The starting design is a nanobody that sits against strands of an Immunity protein 40 domain-containing protein from Clostridium, with its CDR3 reaching a helix. All structures and changes in binding described here are computed, not measured.

Target sequence: MSIHCRINLPDNFPKELIDISKSLKNIGVLELAWNKENSIKVIDFLNENNYLILGGDVYKVIDGELNSTCDSWYFSGDKFKSSQELLYESRNRAIEYINKYHKMNGQDYYYSIVFILSK

Starting nanobody: EVQLVESGGGLVQPGGSLTLSCAASGFTFYYPASAWYRQAPGKKRELVAGINFSGSIFYDDSVKGRFTISRDNAKNSVYLQMNSLRAEDTAVYYCARRESGGGLDPDDVWGQGTLVTVSS

Numbering is sequential along each chain. The binder's F53, in CDR2, lies over target G55, G56, D57, Y74 and V114, and the backbones of binder F53 and S54 hydrogen bond to target D57. From CDR1, F29 rests on target L52, L54, F75, S76 and G77. Binder Y31, R97 and E99 gather around target Y74, while binder E99 and D107 form salt bridges with target R93. This design is the first running best.

Does predicted binding get worse or better with Y31G+F53A? Far worse, most likely. Both edits remove a binder ring that lay against target Y74, and the variant cannot be placed reliably on the target. The lost packing surface is a plausible cause, though this trial cannot divide the blame.

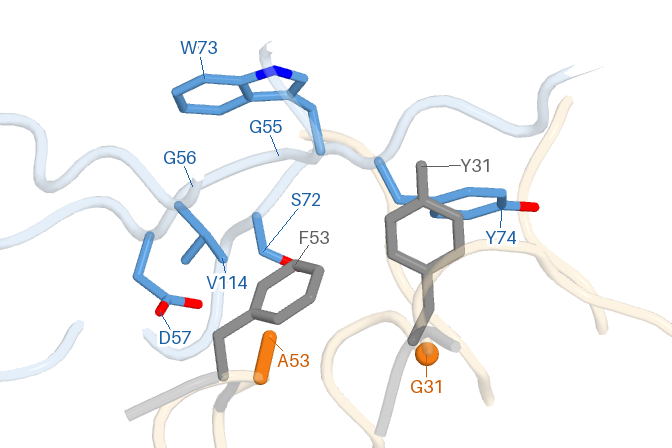
Y31G+F53A near target G55, G56 and Y74, with old side chains gray, new ones orange and target residues blue. Only one of the repeated predictions is pictured each time, with dashes for its possible hydrogen bonds; some don't hold up in repeat predictions, and the text doesn't count them.

Does F53M make the binder bind better? No, predicted binding stays about the same, and the edit is not kept. Methionine still covers target G55, G56, D57 and V114 and retains the backbone hydrogen bond, exchanging target Y74 for L54. Glycines leave a strand's backbone exposed, and a flexible nonpolar chain apparently covers it about as well as a ring.

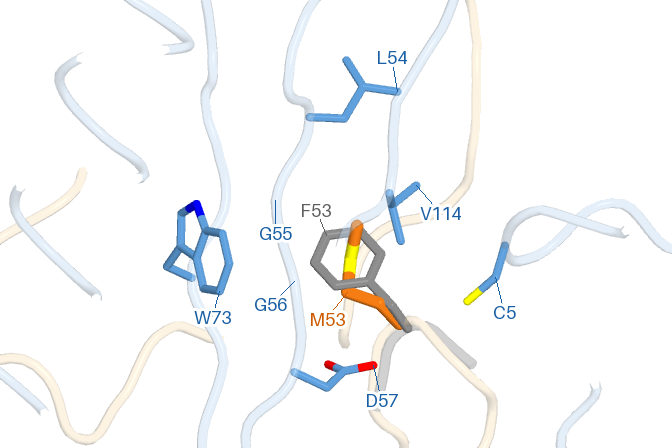
F53M beside target L54, G55, G56, D57 and V114.

Is Y31F+F53A tolerated without loss of affinity? No, affinity is predicted to fall. Binder position 31 retains the ring that met target Y74, but position 53 shrinks to a methyl group, and no dependable binding arrangement emerges. A ring at 31 does not seem sufficient to hold this part of the interface together.

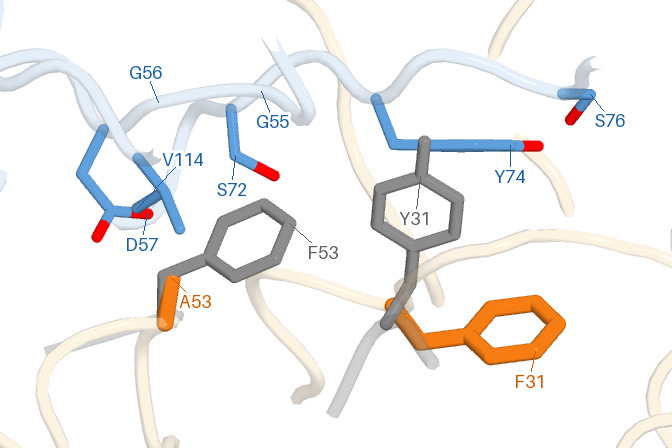
Y31F+F53A with target G55, G56, Y74 and V114.

Should we expect S54F+S56W to leave binding intact, or change it? Change it for the worse, by prediction. Binder S54 fitted against target V29 and hydrogen bonded to Y59, while binder S56 only grazed that area. Two large aromatics may crowd the site, but the variant's placement is too uncertain to show this.

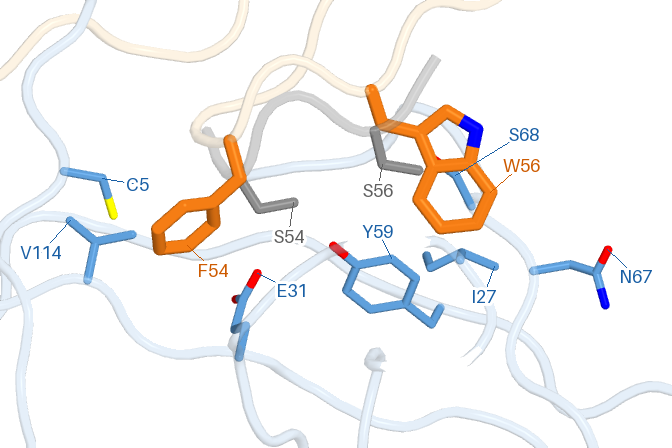
S54F+S56W near target I27, Y59 and S68.

Does G103M reduce how well the binder holds onto the target? No, the modelled hold is essentially unaffected. Methionine lies against target M104, which the glycine only brushed. This nonpolar contact may be too peripheral to matter, and the starting design remains the running best.

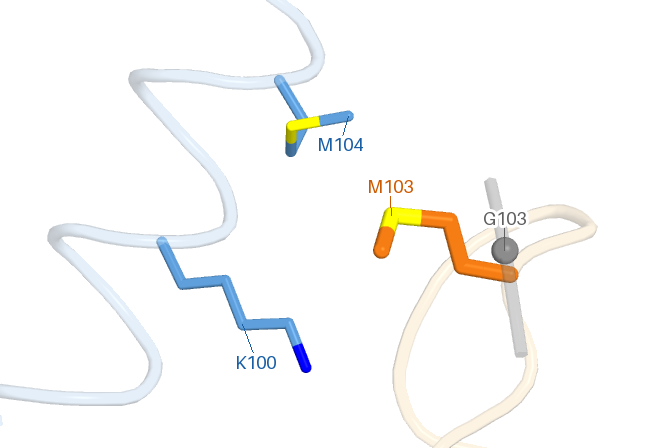
G103M next to target K100 and M104.

Does S54Y improve the binder's affinity? No, predicted affinity drops, and the complex has no well-defined arrangement. With binder S56 untouched, this trial shows that an aromatic at 54 is enough to do harm. Tyrosine has a hydroxyl too, but probably cannot fit where serine sat between target V29, D57 and Y59.

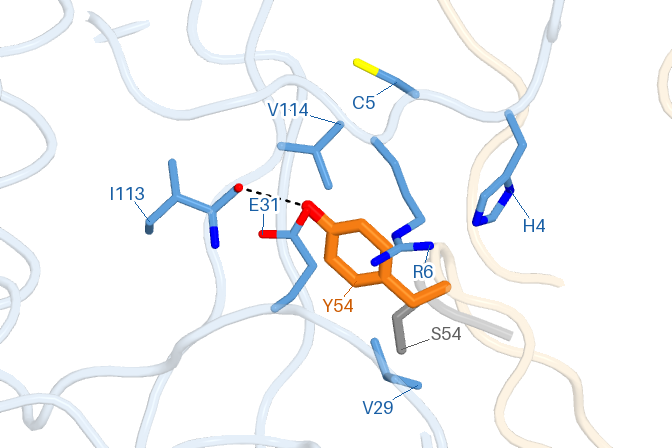
S54Y among target R6, V29, E31 and V114.

Is binding worse or better with T28Q+G50M? Most likely neither. Binder position 28 gives up its hydrogen bond to the backbone of target S76, while the new M50 reaches target C70, where glycine made no lasting contact. The effects may cancel, or both may be small. Neither edit is carried forward.

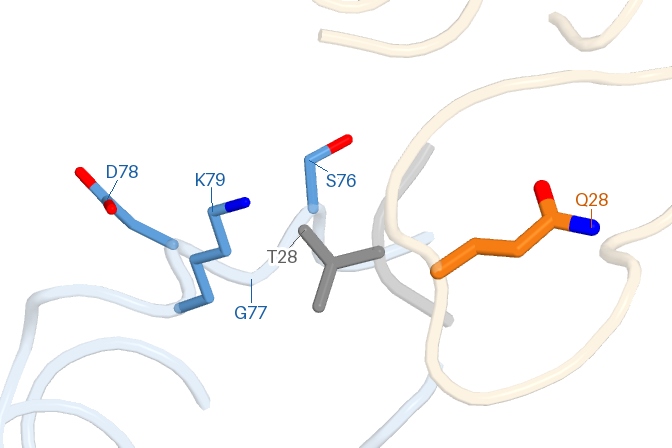
T28Q beside target S76, G77 and D78.

Does F53A alone make the nanobody bind better? No, it is predicted to bind far worse, with no reliable fit to the target. This isolates the ring that covered target G55, G56 and V114. Alanine still has the backbone that bonded to target D57, so that bond probably needs side-chain packing to support it. The contacts do not explain why Y31F+F53A suffers less.

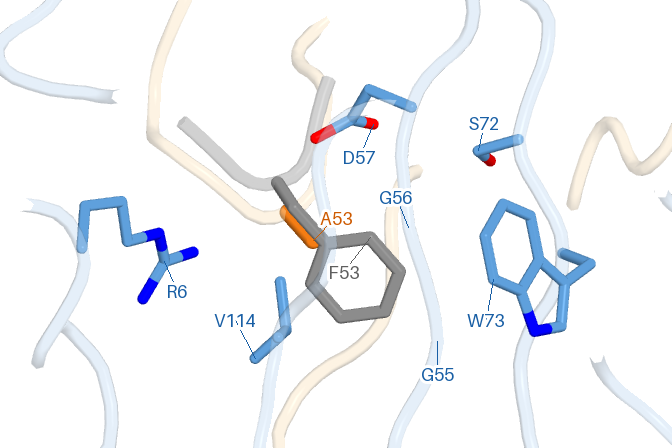
F53A opposite target G55, G56, D57 and V114.

Can the binder take F53S without losing affinity? No, the computed loss is large, and its position on the target becomes uncertain. Serine is short and polar, so it presumably leaves bare the strand surface that phenylalanine buried between target Y74 and V114.

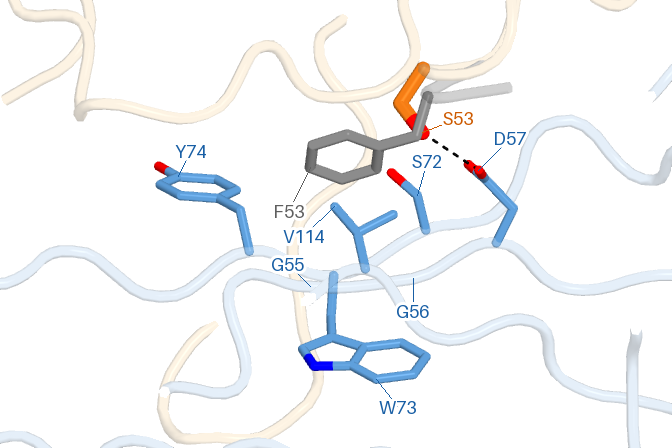
F53S with target G55, G56, Y74 and V114.

Would D107W leave binding intact, or change it? The prediction is a change much for the worse. The binder's aspartate paired with target R93, which tryptophan cannot do through charge, and no trustworthy complex results. Either the missing charge or the added bulk, which could disturb CDR3, may be responsible.

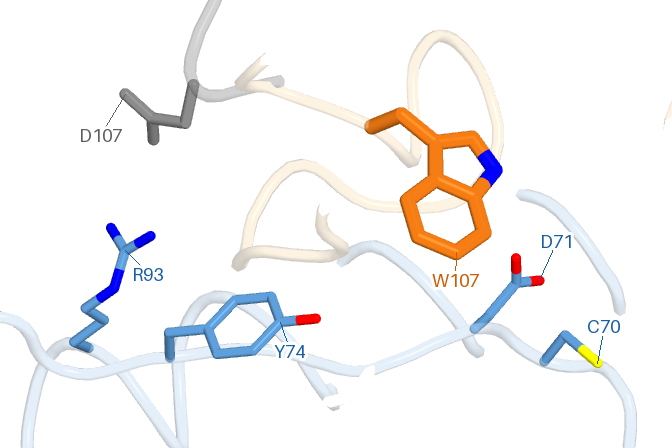
D107W laid onto the earlier design's pose, near target Y74 and R93.

Does F53H loosen the binder's hold? Yes, the predicted hold is reduced, though less than with alanine or serine alone. The new contacts cannot be assigned with confidence. Histidine preserves a flat ring, but a smaller and more polar one, which probably suits the surface around target G55, G56 and V114 less well.

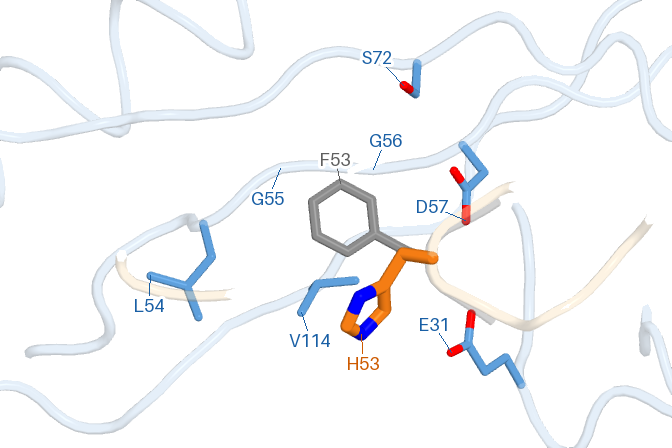
F53H near target L54, G55, G56 and V114.

Does affinity improve with F29I+R97S? No, computed affinity drops sharply, leaving no clear binding geometry. Binder F29 spanned target L52, L54 and F75 through G77, and binder R97 leaned on target Y74. Both replacements offer less reach, and either could account for the loss. The running best is still the starting design.

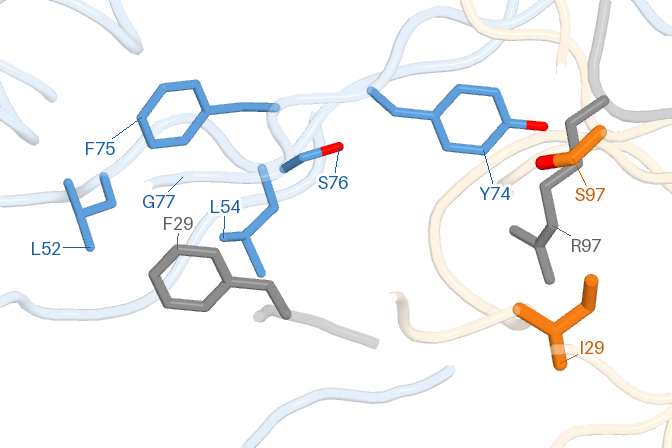
F29I+R97S laid onto the earlier design's pose, near target L52, L54, Y74 and F75.

Does binding get worse or better with G102P? Better, by prediction, and this becomes the running best. The glycine only skimmed target M104, whereas proline settles against target Y101 and N105 on the helix. Binder L104 also gains contact with target Y97, and some hydrogen bonds rearrange elsewhere. Proline adds nonpolar surface and restricts the backbone, so it may hold CDR3 in a shape that suits the helix.

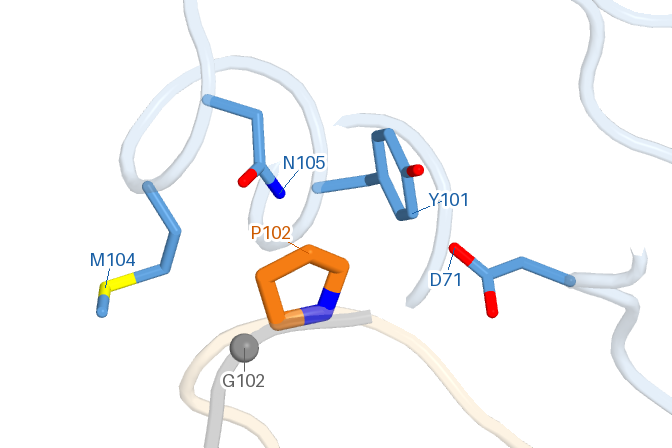
G102P beside target Y101, M104 and N105.

Does adding A33P+N52L make the binder bind better? Yes, predicted binding goes up, and both edits join G102P in the running best. Binder P33 meets target S72, where alanine had no consistent partner. Binder L52 stays against target D57 and also reaches C70. Two hydrogen bonds gained in the previous trial, to target Y74 and S76, disappear, suggesting that closer packing outweighs them. Neither edit can be credited separately.

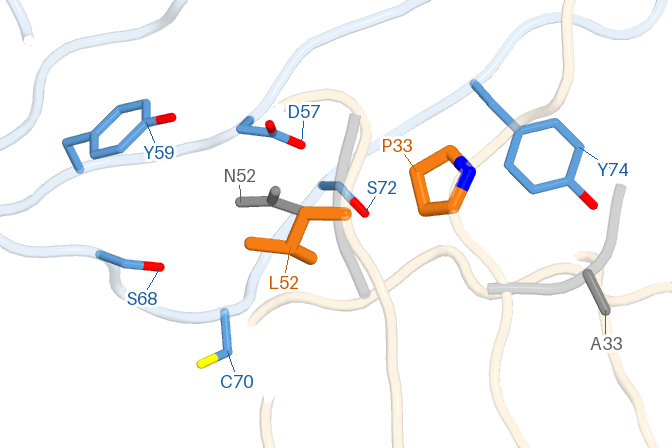
A33P+N52L with target D57, C70, S72 and Y74.

Is P32L tolerated without loss of affinity? Yes, and modelled affinity even improves, so the edit enters the running best. Both proline and leucine lie against target Y74, and binder F53 now also touches target L54. Leucine may fit the tyrosine ring better or let CDR1 relax, but the contacts change too little to settle the reason.

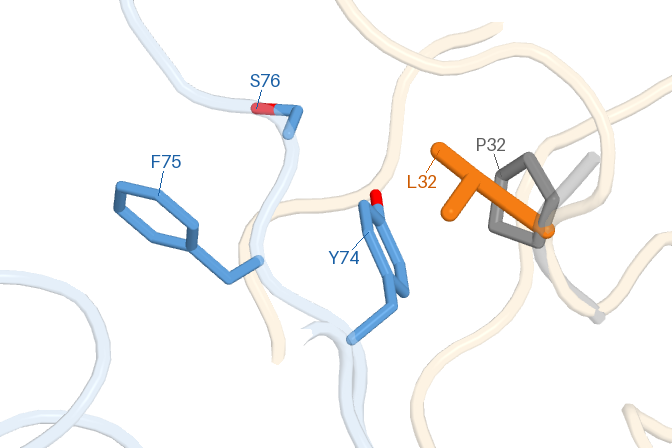
P32L next to target Y74, F75 and S76.

Should we expect Y31F+D107E to preserve binding, or change it? It is expected to leave binding about intact, and the pair is not kept. In the running best, binder Y31 only brushes target I3 and R6, and binder D107 only grazes target Y74, no longer pairing with R93. The new F31 has no persistent contact, and E107 grazes the same tyrosine. Conservative edits at these now marginal positions seem to matter little.

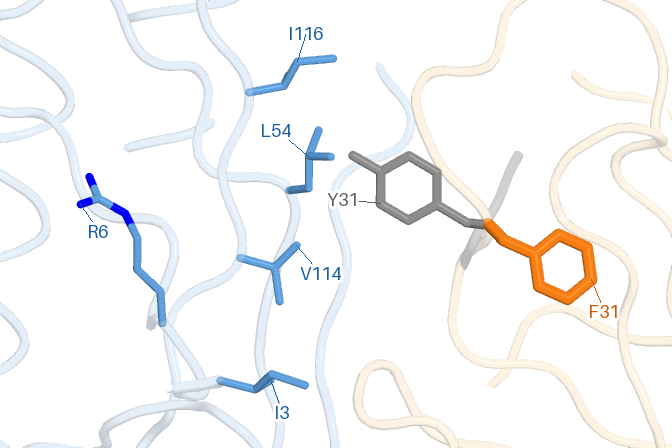
Y31F near target I3, R6 and I116.

Does L32W reduce the hold on the target? Yes, the predicted hold is weaker, so leucine stays. Tryptophan extends beyond target Y74 to F75 and S76, but binder F29 loses those same two partners. The larger ring appears to compete with its neighbor for one surface.

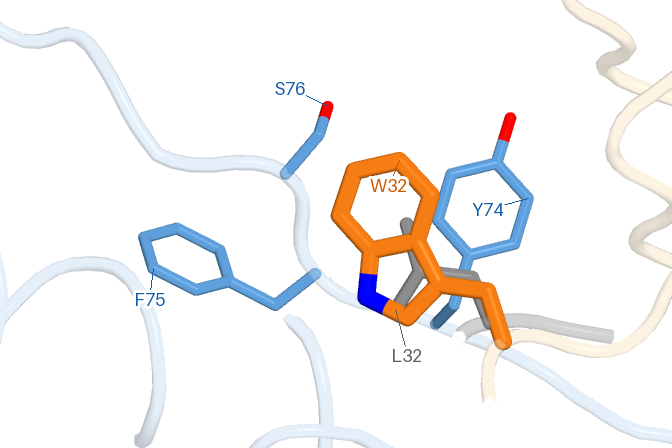
L32W beside target Y74, F75 and S76.

Does Y31F+F53Y improve affinity? No, predicted affinity drops steeply, and the running best is unchanged. Both new residues touch target H4. Binder Y53 retains most of the old packing and hydrogen bonds to the backbone of target L54, while binder S54 loses a hydrogen bond to target D57. Burying a hydroxyl may cost more than its new bond repays. That would fit the earlier tolerance of Y31F alongside D107E, but F53Y is not tested alone.

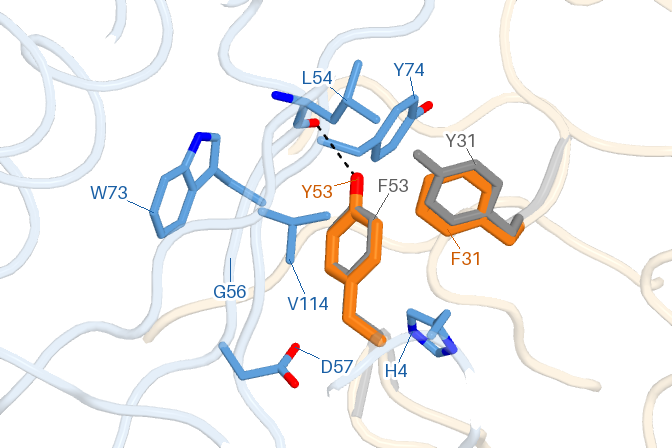
Y31F+F53Y among target H4, L54, D57 and Y74.

The best design overall is P32L+A33P+N52L+G102P, which has a confidently modelled interface and is predicted to bind far better than the start.

Its sequence: EVQLVESGGGLVQPGGSLTLSCAASGFTFYYLPSAWYRQAPGKKRELVAGILFSGSIFYDDSVKGRFTISRDNAKNSVYLQMNSLRAEDTAVYYCARRESGPGLDPDDVWGQGTLVTVSS

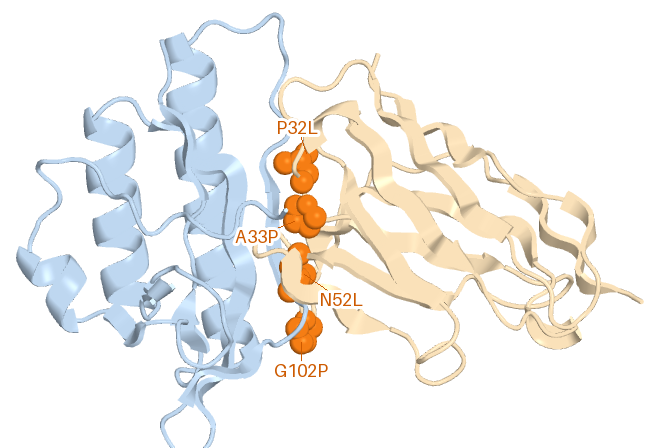
The whole final complex, with the target pale blue, the binder pale orange and side chains that differ from the start as orange spheres.

Against this target, the predictions favor a sizeable nonpolar side chain at binder position 53, phenylalanine or methionine, over target G55, G56 and V114, with a small serine at 54 bonding to target D57. In CDR1 they favor leucine at 32 against target Y74, leaving room for binder F29 on target L52, L54 and F75. Binder P33 and L52, favored as a pair, extend the packing to target S72 and C70. In CDR3, proline at 102 suits the target helix, while binder E99 pairs with target R93 and binder R98 and S100 hydrogen bond along target C70 to S72.

The predictions argue against small or polar residues at binder position 53, aromatics at 54, tryptophan at 32 or 107, and shortening F29 and R97 together. They favor modest nonpolar additions that preserve the existing fit, since an extra contact alone does not ensure a gain.